How does an antibody grip a surface that mixes greasy helical side chains with charged ones, flanked by loops rich in small and polar residues? That is the chemical problem posed by this site on an acyl carrier protein from Streptomycetaceae.

Target sequence: MTDQQQPAPAIHPRLRDLLVHELRIEPDALNPTSTLAAIGLDSLAEVELSVLLTEEFGTPVTEDQITGLHTLENLNRFFISTSQEG

Starting antibody Fv: VH: EVQLVESGGGLVKPGGSLRLSCAASGYTFEDYFIHWVRQAPGKGLEWIGYIWLLAGLIHYNEKFKTRFTISVDKAKNSAYLQMNSLRAEDTAVYYCTRDSTYNQALEYWGQGTLVTVSS VL: DIQMTQSPSSLSASVGDRVTITCRASEDIYGYLAWYQQKPGKVPKLLIYDASTLQTGVPSRFSGTGSGTDYTLTISSLQPEDVATYFCQQAVSRSWTFGQGTKLEIK

Structure prediction before any mutation:
């Protein structure tokens, strides 16, 4: 029996879940090259995301770090690179 | 056009220290990860750690965390690997490499700099 | 840390053979896996990222498959210039790990 290759997701599934379900970001807005502002991540949402990510990783994540990422693909890479989950 | 050039390798006695440099060019330095990877003669690749200046991230392989320090000088588009308390098993070619935010892989490699730790 | 184990450690094959190299992770890495080629005396070169995506300029005889903990690099028809050591590498977490390498030789 041959297993079907499944490509790595463009946005980490856990990050996508946080953005859509906790922060109410529209799923159709999640284009990796979009700015965080363009997907609907305003300053309040960035604060809330910093709290969610701090809880997710068990280490502090500041809103300044999130603001400095600028784009969704940078946020995605930050999530992957900080994740302890294997 | 992307180029990474390592320097600072050489012969050092056990217990000594050495600082390696990685001069980067052809891209916006802060936007990309710089990793350090080493390869002992005739052996495999060993990941040391990375820095991503845009996000303020530095992470190390736990094996090296107490003896090795990664730093950057943005004005010089350079990364550094400070190695302390060197041992014979640290003898290796040291590479700096760049990955990108979208492919999570080491796309660009320098030519490496040899560190020899010997009495 | 996630351990990456490659099989075989070395192999010899003939030009034109189909060659398969495997990489097993100690836990699920969700397809965040790269393959590298290092020819004798050269620096490593990226072949495949995200388990199956071919890096620009890499010949189409190279392919990657796999999911979960088990990943495979395949060379569909071995060429003389494919003599090298091949490494896998996981990027699923903040701590990156290489496999120990597979040395490929031509008979």
């Amino acid at each position: 029996m041959t297993d079907q290759q499944q490509p790595a997701p463009a946005i980490h599934p856990r990050l996508r879940d946080l953005l859509v379900h906790e922060l109410r970001i529209e799923p159709d807005a999640l284009n990796p090259t979009s700015t965080l502002a363009a997907i609907g991540l305003d300053s309040l949402a960035e604060v809330e995301l910093s709290v969610l990510l701090t809880e997710e990783f068990g280490t502090p994540v500041t809103e300044d770090q999130i603001t400095g990422l600028h784009t969704l693909e940078n946020l995605n890479r930050f999530f992957i690179s900080t994740s302890q989950e294997g | 056009e992307v180029q990474l050039v390592e320097s600072g390798g050489g012969l050092v006695k056990p217990g000594g220290s050495l600082r390696l440099s990685c001069a980067a060019s052809g891209y916006t330095f802060e936007d990309y990860f710089i990793h350090w990877v080493r390869q002992a003669p005739g052996k495999g690749l060993e990941w040391i750690g990375y820095i991503w200046l845009l996000a303020g991230l530095i992470h190390y392989n736990e094996k090296f965390k107490t003896r090795f320090t990664i730093s950057v000088d943005k004005a010089k588009n350079s990364a550094y690997l400070q190695m302390n308390s060197l041992r014979a098993e640290d003898t290796a070619v040291y590479y700096c490499t760049r990955d990108s935010t979208y492919n999570q892989a080491l796309e660009y490699w320098g030519q490496g700099t040899l560190v020899t730790v010997s009495s | 840390d996630i351990q990456m184990t490659q099989s075989p450690s070395s192999l010899s094959a003939s030009v034109g053979d189909r060659v398969t190299i495997t990489c097993r992770a100690s836990e699920d890495i969700y397809g965040y896996l790269a393959w590298y080629q290092q020819k004798p005396g050269k620096v490593p070169k990226l072949l495949i990222y995200d388990a199956s995506t071919l890096q620009t300029g890499v010949p189409s005889r190279f392919s990657g498959t796999g999911s979960g903990t088990d990943y495979t690099l395949t060379i569909s028809s071995l060429q003389p210039e494919d003599v090298a050591t091949y490494f896998c590498q996981q990027a699923v977490s903040r701590s990156w790990t290489f496999g120990q390498g597979t040395k490929l030789e031509i008979k």

Binder residues are marked VH or VL, unmarked residues belong to the target, and numbering is sequential along each chain. All structures and binding outcomes here are computational estimates, not measurements.

Problem: The first variant has glutamine in place of VH Tyr102, which has no steady contact, and isoleucine in place of VL Val92, which grazes target Ile80. How does predicted binding shift, if at all?

Solution: It shifts upward, making this the running best. VL Ile92 rests against target His12, while VH Gln102 brushes Thr33 and Glu73. Isoleucine's longer reach may help, but neither substitution is tested alone.

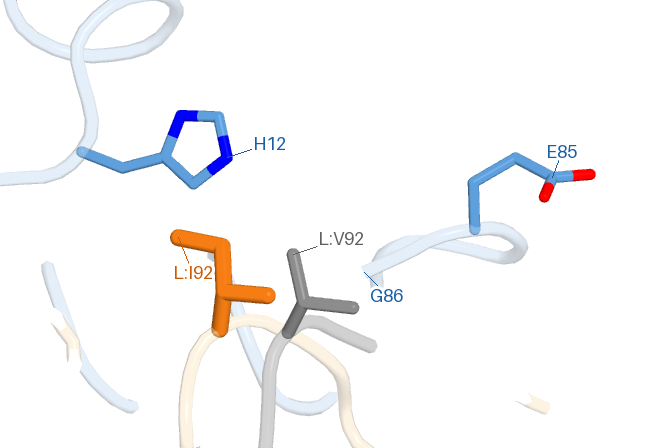
Isoleucine (orange) in place of VL Val92 (gray), with target His12, Glu85 and Gly86 (blue). In every panel, a dashed line is a polar contact in that particular model; the discussion ignores those that don't recur across predictions.

Problem: Which direction does computed binding move with serine in place of VH Asn103, which lacks a steady partner, and isoleucine in place of VL Arg94, which lies against target Ser81?

Solution: Downward, so the running best stands. VH Ser103 grazes target Arg77, and VL Ile94 only skims Ile80 through Gln84. A branched hydrocarbon probably suits this mostly polar stretch poorly.

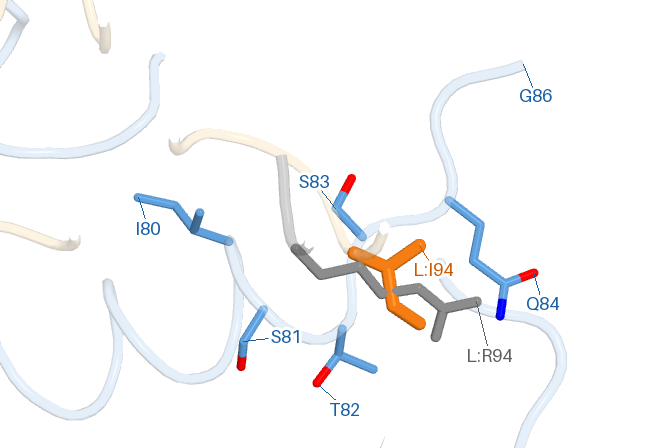
Isoleucine in place of VL Arg94, with target Ile80 through Gln84.

Problem: What happens to predicted affinity with tryptophan in place of VH Tyr50, which hydrogen-bonds to target Ser81, and methionine in place of VL Tyr30, which touches Pro9 and Pro13?

Solution: Predicted affinity rises, and both substitutions carry forward. VH Trp50 covers target Ser81, and VL Met30 settles against His12 and Pro13, although VL Tyr32 and VL Ile92 lose contacts with His12. Flexible methionine may fit this patch better than a rigid ring.

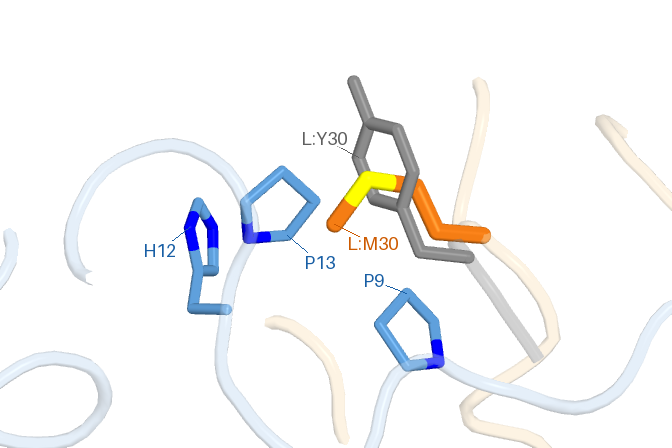
Methionine in place of VL Tyr30, with target Pro9, His12 and Pro13.

Problem: Take tyrosine in place of VH Phe33, which rests on target Arg77 and Ser81, and threonine in place of VL Asp50, which touches Ala8. Is the prediction better, worse or a tie?

Solution: Worse, and neither is kept. VH Tyr33 adds hydrogen bonds to target Ser81 and the Arg77 backbone, but VL Thr50 lets go of Ala8 and VL Gly66 loses its bond to Gln5. Loosening the target's N-terminal loop may outweigh the new bonds.

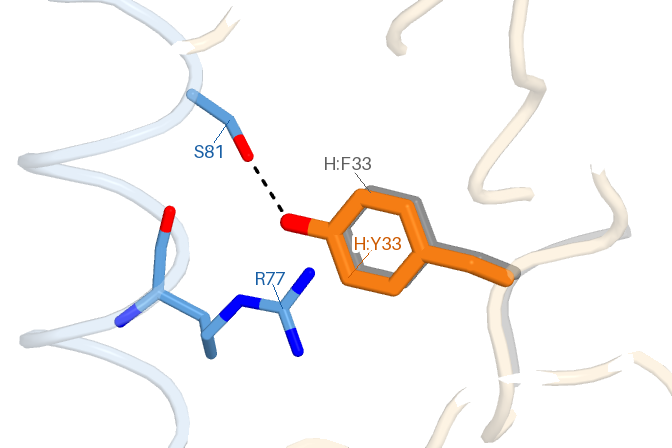
Tyrosine in place of VH Phe33, with target Arg77 and Ser81.

Problem: Does modelled binding shift with threonine in place of VL Ser93, which contacts target Gly86, and arginine in place of VL Ser95, which has no steady contact?

Solution: It shifts downward, leaving the running best unchanged. VL Thr93 only brushes target Ile80, while VL Arg95 and VL Arg94 both form salt bridges with Glu85. Pairing charges on a loop may not repay the cost of stripping away their water.

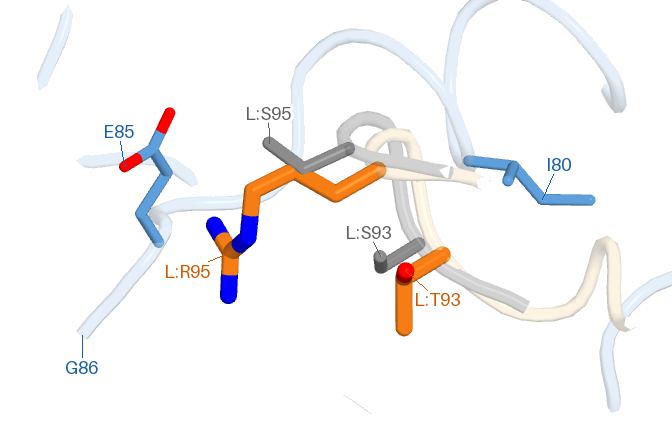
Threonine in place of VL Ser93 and arginine in place of VL Ser95, with target Ile80, Glu85 and Gly86.

Problem: VH Leu54 skims target Gly68, Leu69 and Asn74, while VH Thr101 touches Arg77 and hydrogen-bonds to it through its own backbone. Which way does predicted binding move with serine in place of the leucine and phenylalanine in place of the threonine?

Solution: Sharply downward, and the variant is dropped. No reliable bound arrangement emerges, so contacts cannot explain the loss.

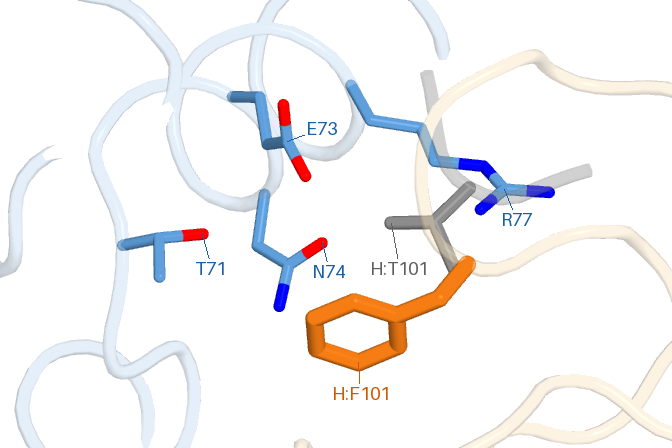
Phenylalanine in place of VH Thr101, with target Thr71, Glu73, Asn74 and Arg77.

Problem: What happens to expected affinity with proline in place of VL Ser52, which touches target Gln5, and glutamine in place of VL Arg94, which touches Ser81 and bonds to the Ser83 backbone?

Solution: Expected affinity rises, giving a new running best. VL Pro52 lies along target Gln5, Gln6 and Pro7. VL Gln94 forms backbone-to-backbone hydrogen bonds with Ile80 and Ser83 and also bonds to the Ser81 backbone, while VL Asp50 pairs its backbone with that of Ala8. A closer fit at either end of the target could be responsible.

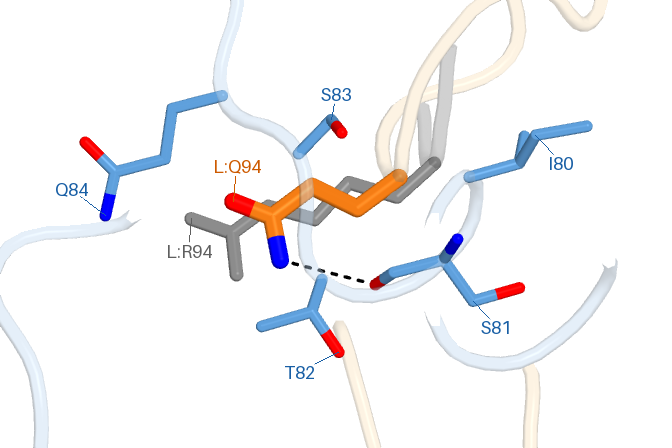
Glutamine in place of VL Arg94, with target Ile80 through Gln84.

Problem: Consider tyrosine in place of VH Thr101, now only grazing target Arg77, and arginine in place of VL Gln94, which bonds to Ile80, Ser81 and Ser83. Is the computed result better, worse or tied?

Solution: Far worse, so neither stays. VH Tyr101 gains hydrogen bonds to target Asn74 and Arg77, but VL Arg94 merely leans on Ser81. The lost bonds to the target backbone are a likely cost.

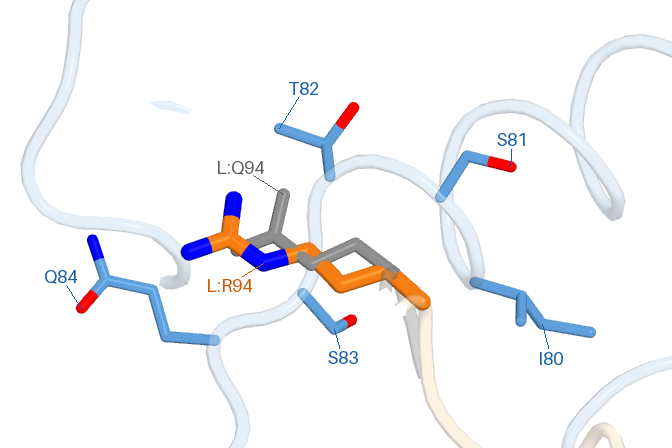
Arginine in place of VL Gln94, with target Ile80 through Gln84.

Problem: Arginine in place of the backbone-bonding VL Gln94 now comes with phenylalanine in place of VH Gln102, which brushes target Glu73. How does predicted binding shift?

Solution: It shifts steeply downward, and the running best holds. VH Phe102 reaches target Pro9 and Glu73, while VL Arg94 again keeps only Ser81. The repeat suggests that glutamine's hydrogen bonds matter, without isolating them.

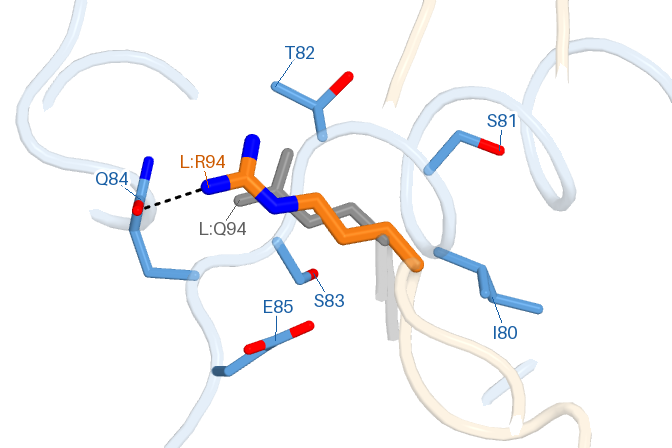
Arginine in place of VL Gln94, with target Ile80 through Glu85.

Problem: Which direction does modelled binding move with tyrosine in place of VL Met30, which rests on target His12 and Pro13, and glutamate in place of VL Asp50, whose backbone pairs with Ala8?

Solution: Far downward, and both are discarded. VL Glu50 preserves the Ala8 contacts, but VL Tyr30 misses target His12 and VL Tyr32 loses Ile80. The larger side chains may disturb how VL sits.

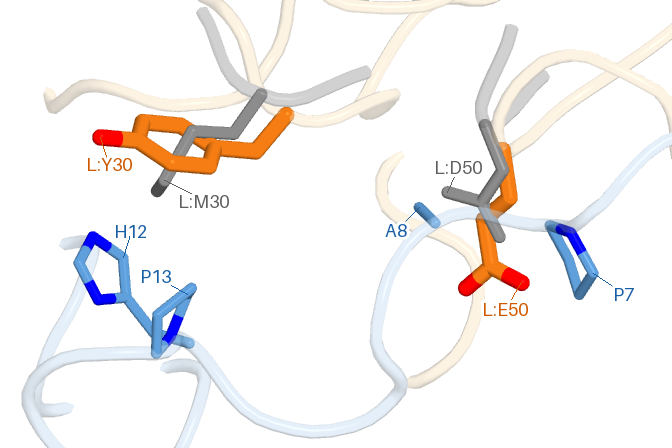
Tyrosine in place of VL Met30 and glutamate in place of VL Asp50, with target Pro7, Ala8, His12 and Pro13.

Problem: What happens to computed affinity with tyrosine in place of VH Thr101 and phenylalanine in place of VH Gln102, where the existing residues lightly touch target Arg77 and Glu73, respectively?

Solution: Computed affinity falls greatly, and the variant is set aside. VH Tyr101 meets target Glu73 and Arg77, and VH Phe102 meets Ala8 and Pro9, but the antibody repositions. VH Ser100 loses its bond to Arg77, and VL Tyr32 its bond to Pro9, suggesting that the rings displace useful contacts.

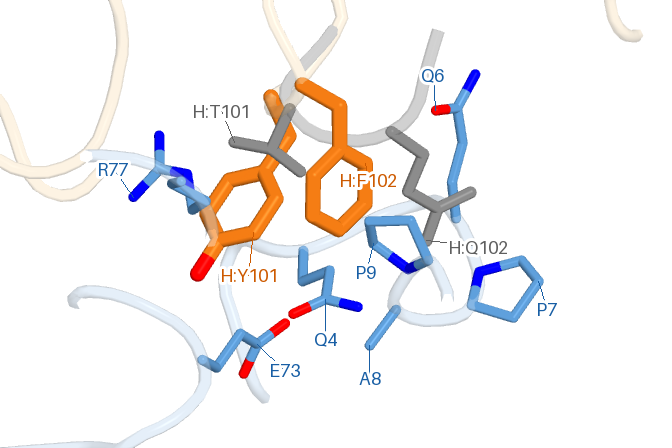
Tyrosine in place of VH Thr101 and phenylalanine in place of VH Gln102, with the earlier binder overlaid on the new pose near target Ala8, Pro9, Glu73 and Arg77.

Problem: A variant has lysine in place of VH Phe33, which touches target Arg77 and Ser81, and threonine in place of VH Trp52, which spans Leu69, Asn74, Arg77 and Phe78. Is its prediction better, worse or a tie?

Solution: Far worse, so it is not kept. Without a dependable model of the complex, new contacts are unknown. Removing both rings plausibly strips away helix packing, and lysine may repel target Arg77.

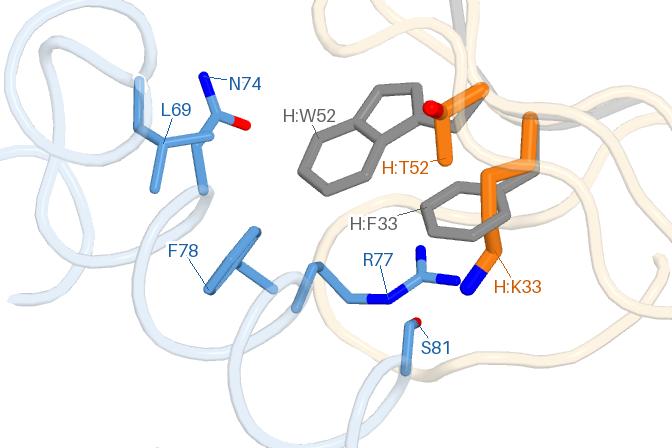
Lysine in place of VH Phe33 and threonine in place of VH Trp52, overlaid on the earlier pose with target Leu69, Asn74, Arg77, Phe78 and Ser81.

Problem: Does expected binding shift with phenylalanine in place of VH Gln102, which grazes target Glu73, and tyrosine in place of VL Met30, which contacts His12 and Pro13?

Solution: It shifts downward, and the running best remains. VH Phe102 presses on target Glu73, while VL Tyr30 only skims Ala8, Pro9 and Pro13. Losing methionine's fit may again contribute, even though VL Tyr32 picks up His12.

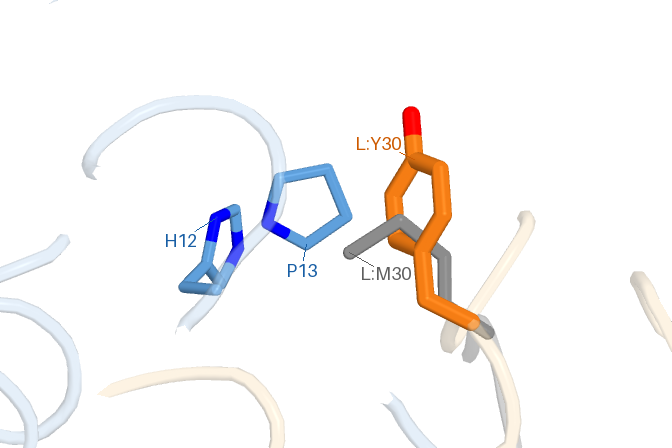
Tyrosine in place of VL Met30, with target His12 and Pro13.

Problem: Which way does predicted binding move with threonine in place of VH Asp99, which forms a salt bridge with target Arg77, and serine in place of VH Thr101, which brushes that arginine?

Solution: Steeply downward, so neither carries forward. The VH Ser101 backbone bonds to target Arg77, but the salt bridge and the VH Ser100 bond disappear. A neutral hydrogen bond probably cannot replace the arginine's countercharge.

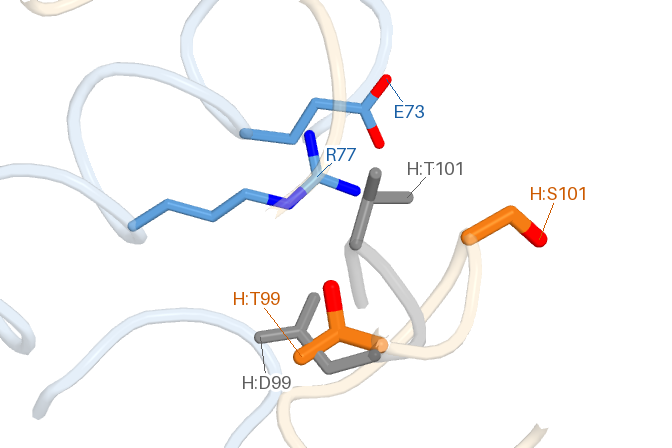
Threonine in place of VH Asp99 and serine in place of VH Thr101, with target Glu73 and Arg77.

Problem: What happens to modelled affinity with histidine in place of VH Asp99, the partner of target Arg77, and lysine in place of VH Gln102, which skims Glu73?

Solution: Modelled affinity falls sharply, and the variant is dropped. Its placement is too uncertain to show contacts, though the result is consistent with Arg77 needing an acidic partner.

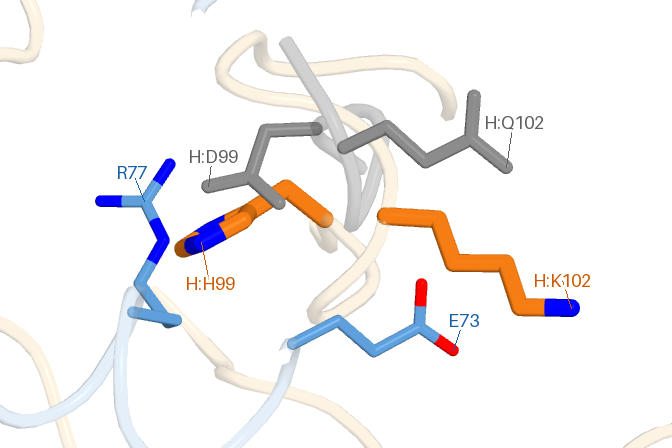
Histidine in place of VH Asp99 and lysine in place of VH Gln102, with target Glu73 and Arg77.

The overall best design carries VH Trp50, VH Gln102, VL Met30, VL Pro52, VL Ile92 and VL Gln94. It is predicted to bind far better than the start, with a confidently modelled interface.

Final sequence: VH: EVQLVESGGGLVKPGGSLRLSCAASGYTFEDYFIHWVRQAPGKGLEWIGWIWLLAGLIHYNEKFKTRFTISVDKAKNSAYLQMNSLRAEDTAVYYCTRDSTQNQALEYWGQGTLVTVSS VL: DIQMTQSPSSLSASVGDRVTITCRASEDIMGYLAWYQQKPGKVPKLLIYDAPTLQTGVPSRFSGTGSGTDYTLTISSLQPEDVATYFCQQAISQSWTFGQGTKLEIK

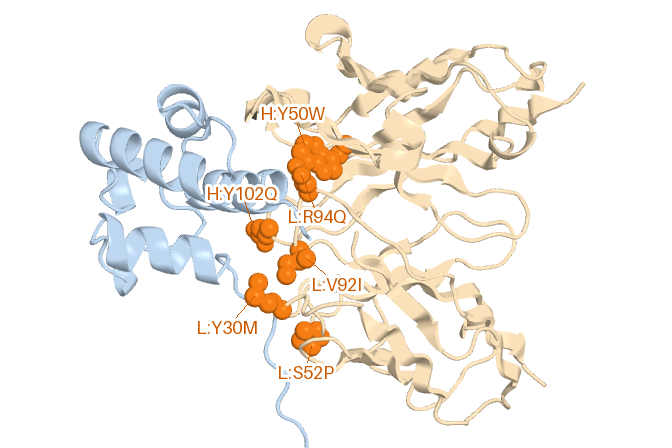
The whole final complex, with the target pale blue, the binder pale orange and the substituted side chains as orange spheres.

The predictions favor a binder that surrounds target Arg77, with an acid at VH 99, a backbone hydrogen bond from VH 100, and aromatic rings at VH 33, 50 and 52 against the helical face. On the flanks, they favor glutamine at VL 94 for the backbone around target Ser81, flexible methionine at VL 30 for His12 and Pro13, and aspartate at VL 50 with proline at VL 52 along the N-terminal loop. Because substitutions come in pairs, each preference is an inference. The predictions argue against removing the VH 99 acid or the rings, placing aromatics at VH 101 or 102, and trading an established fit for extra hydrogen bonds or salt bridges.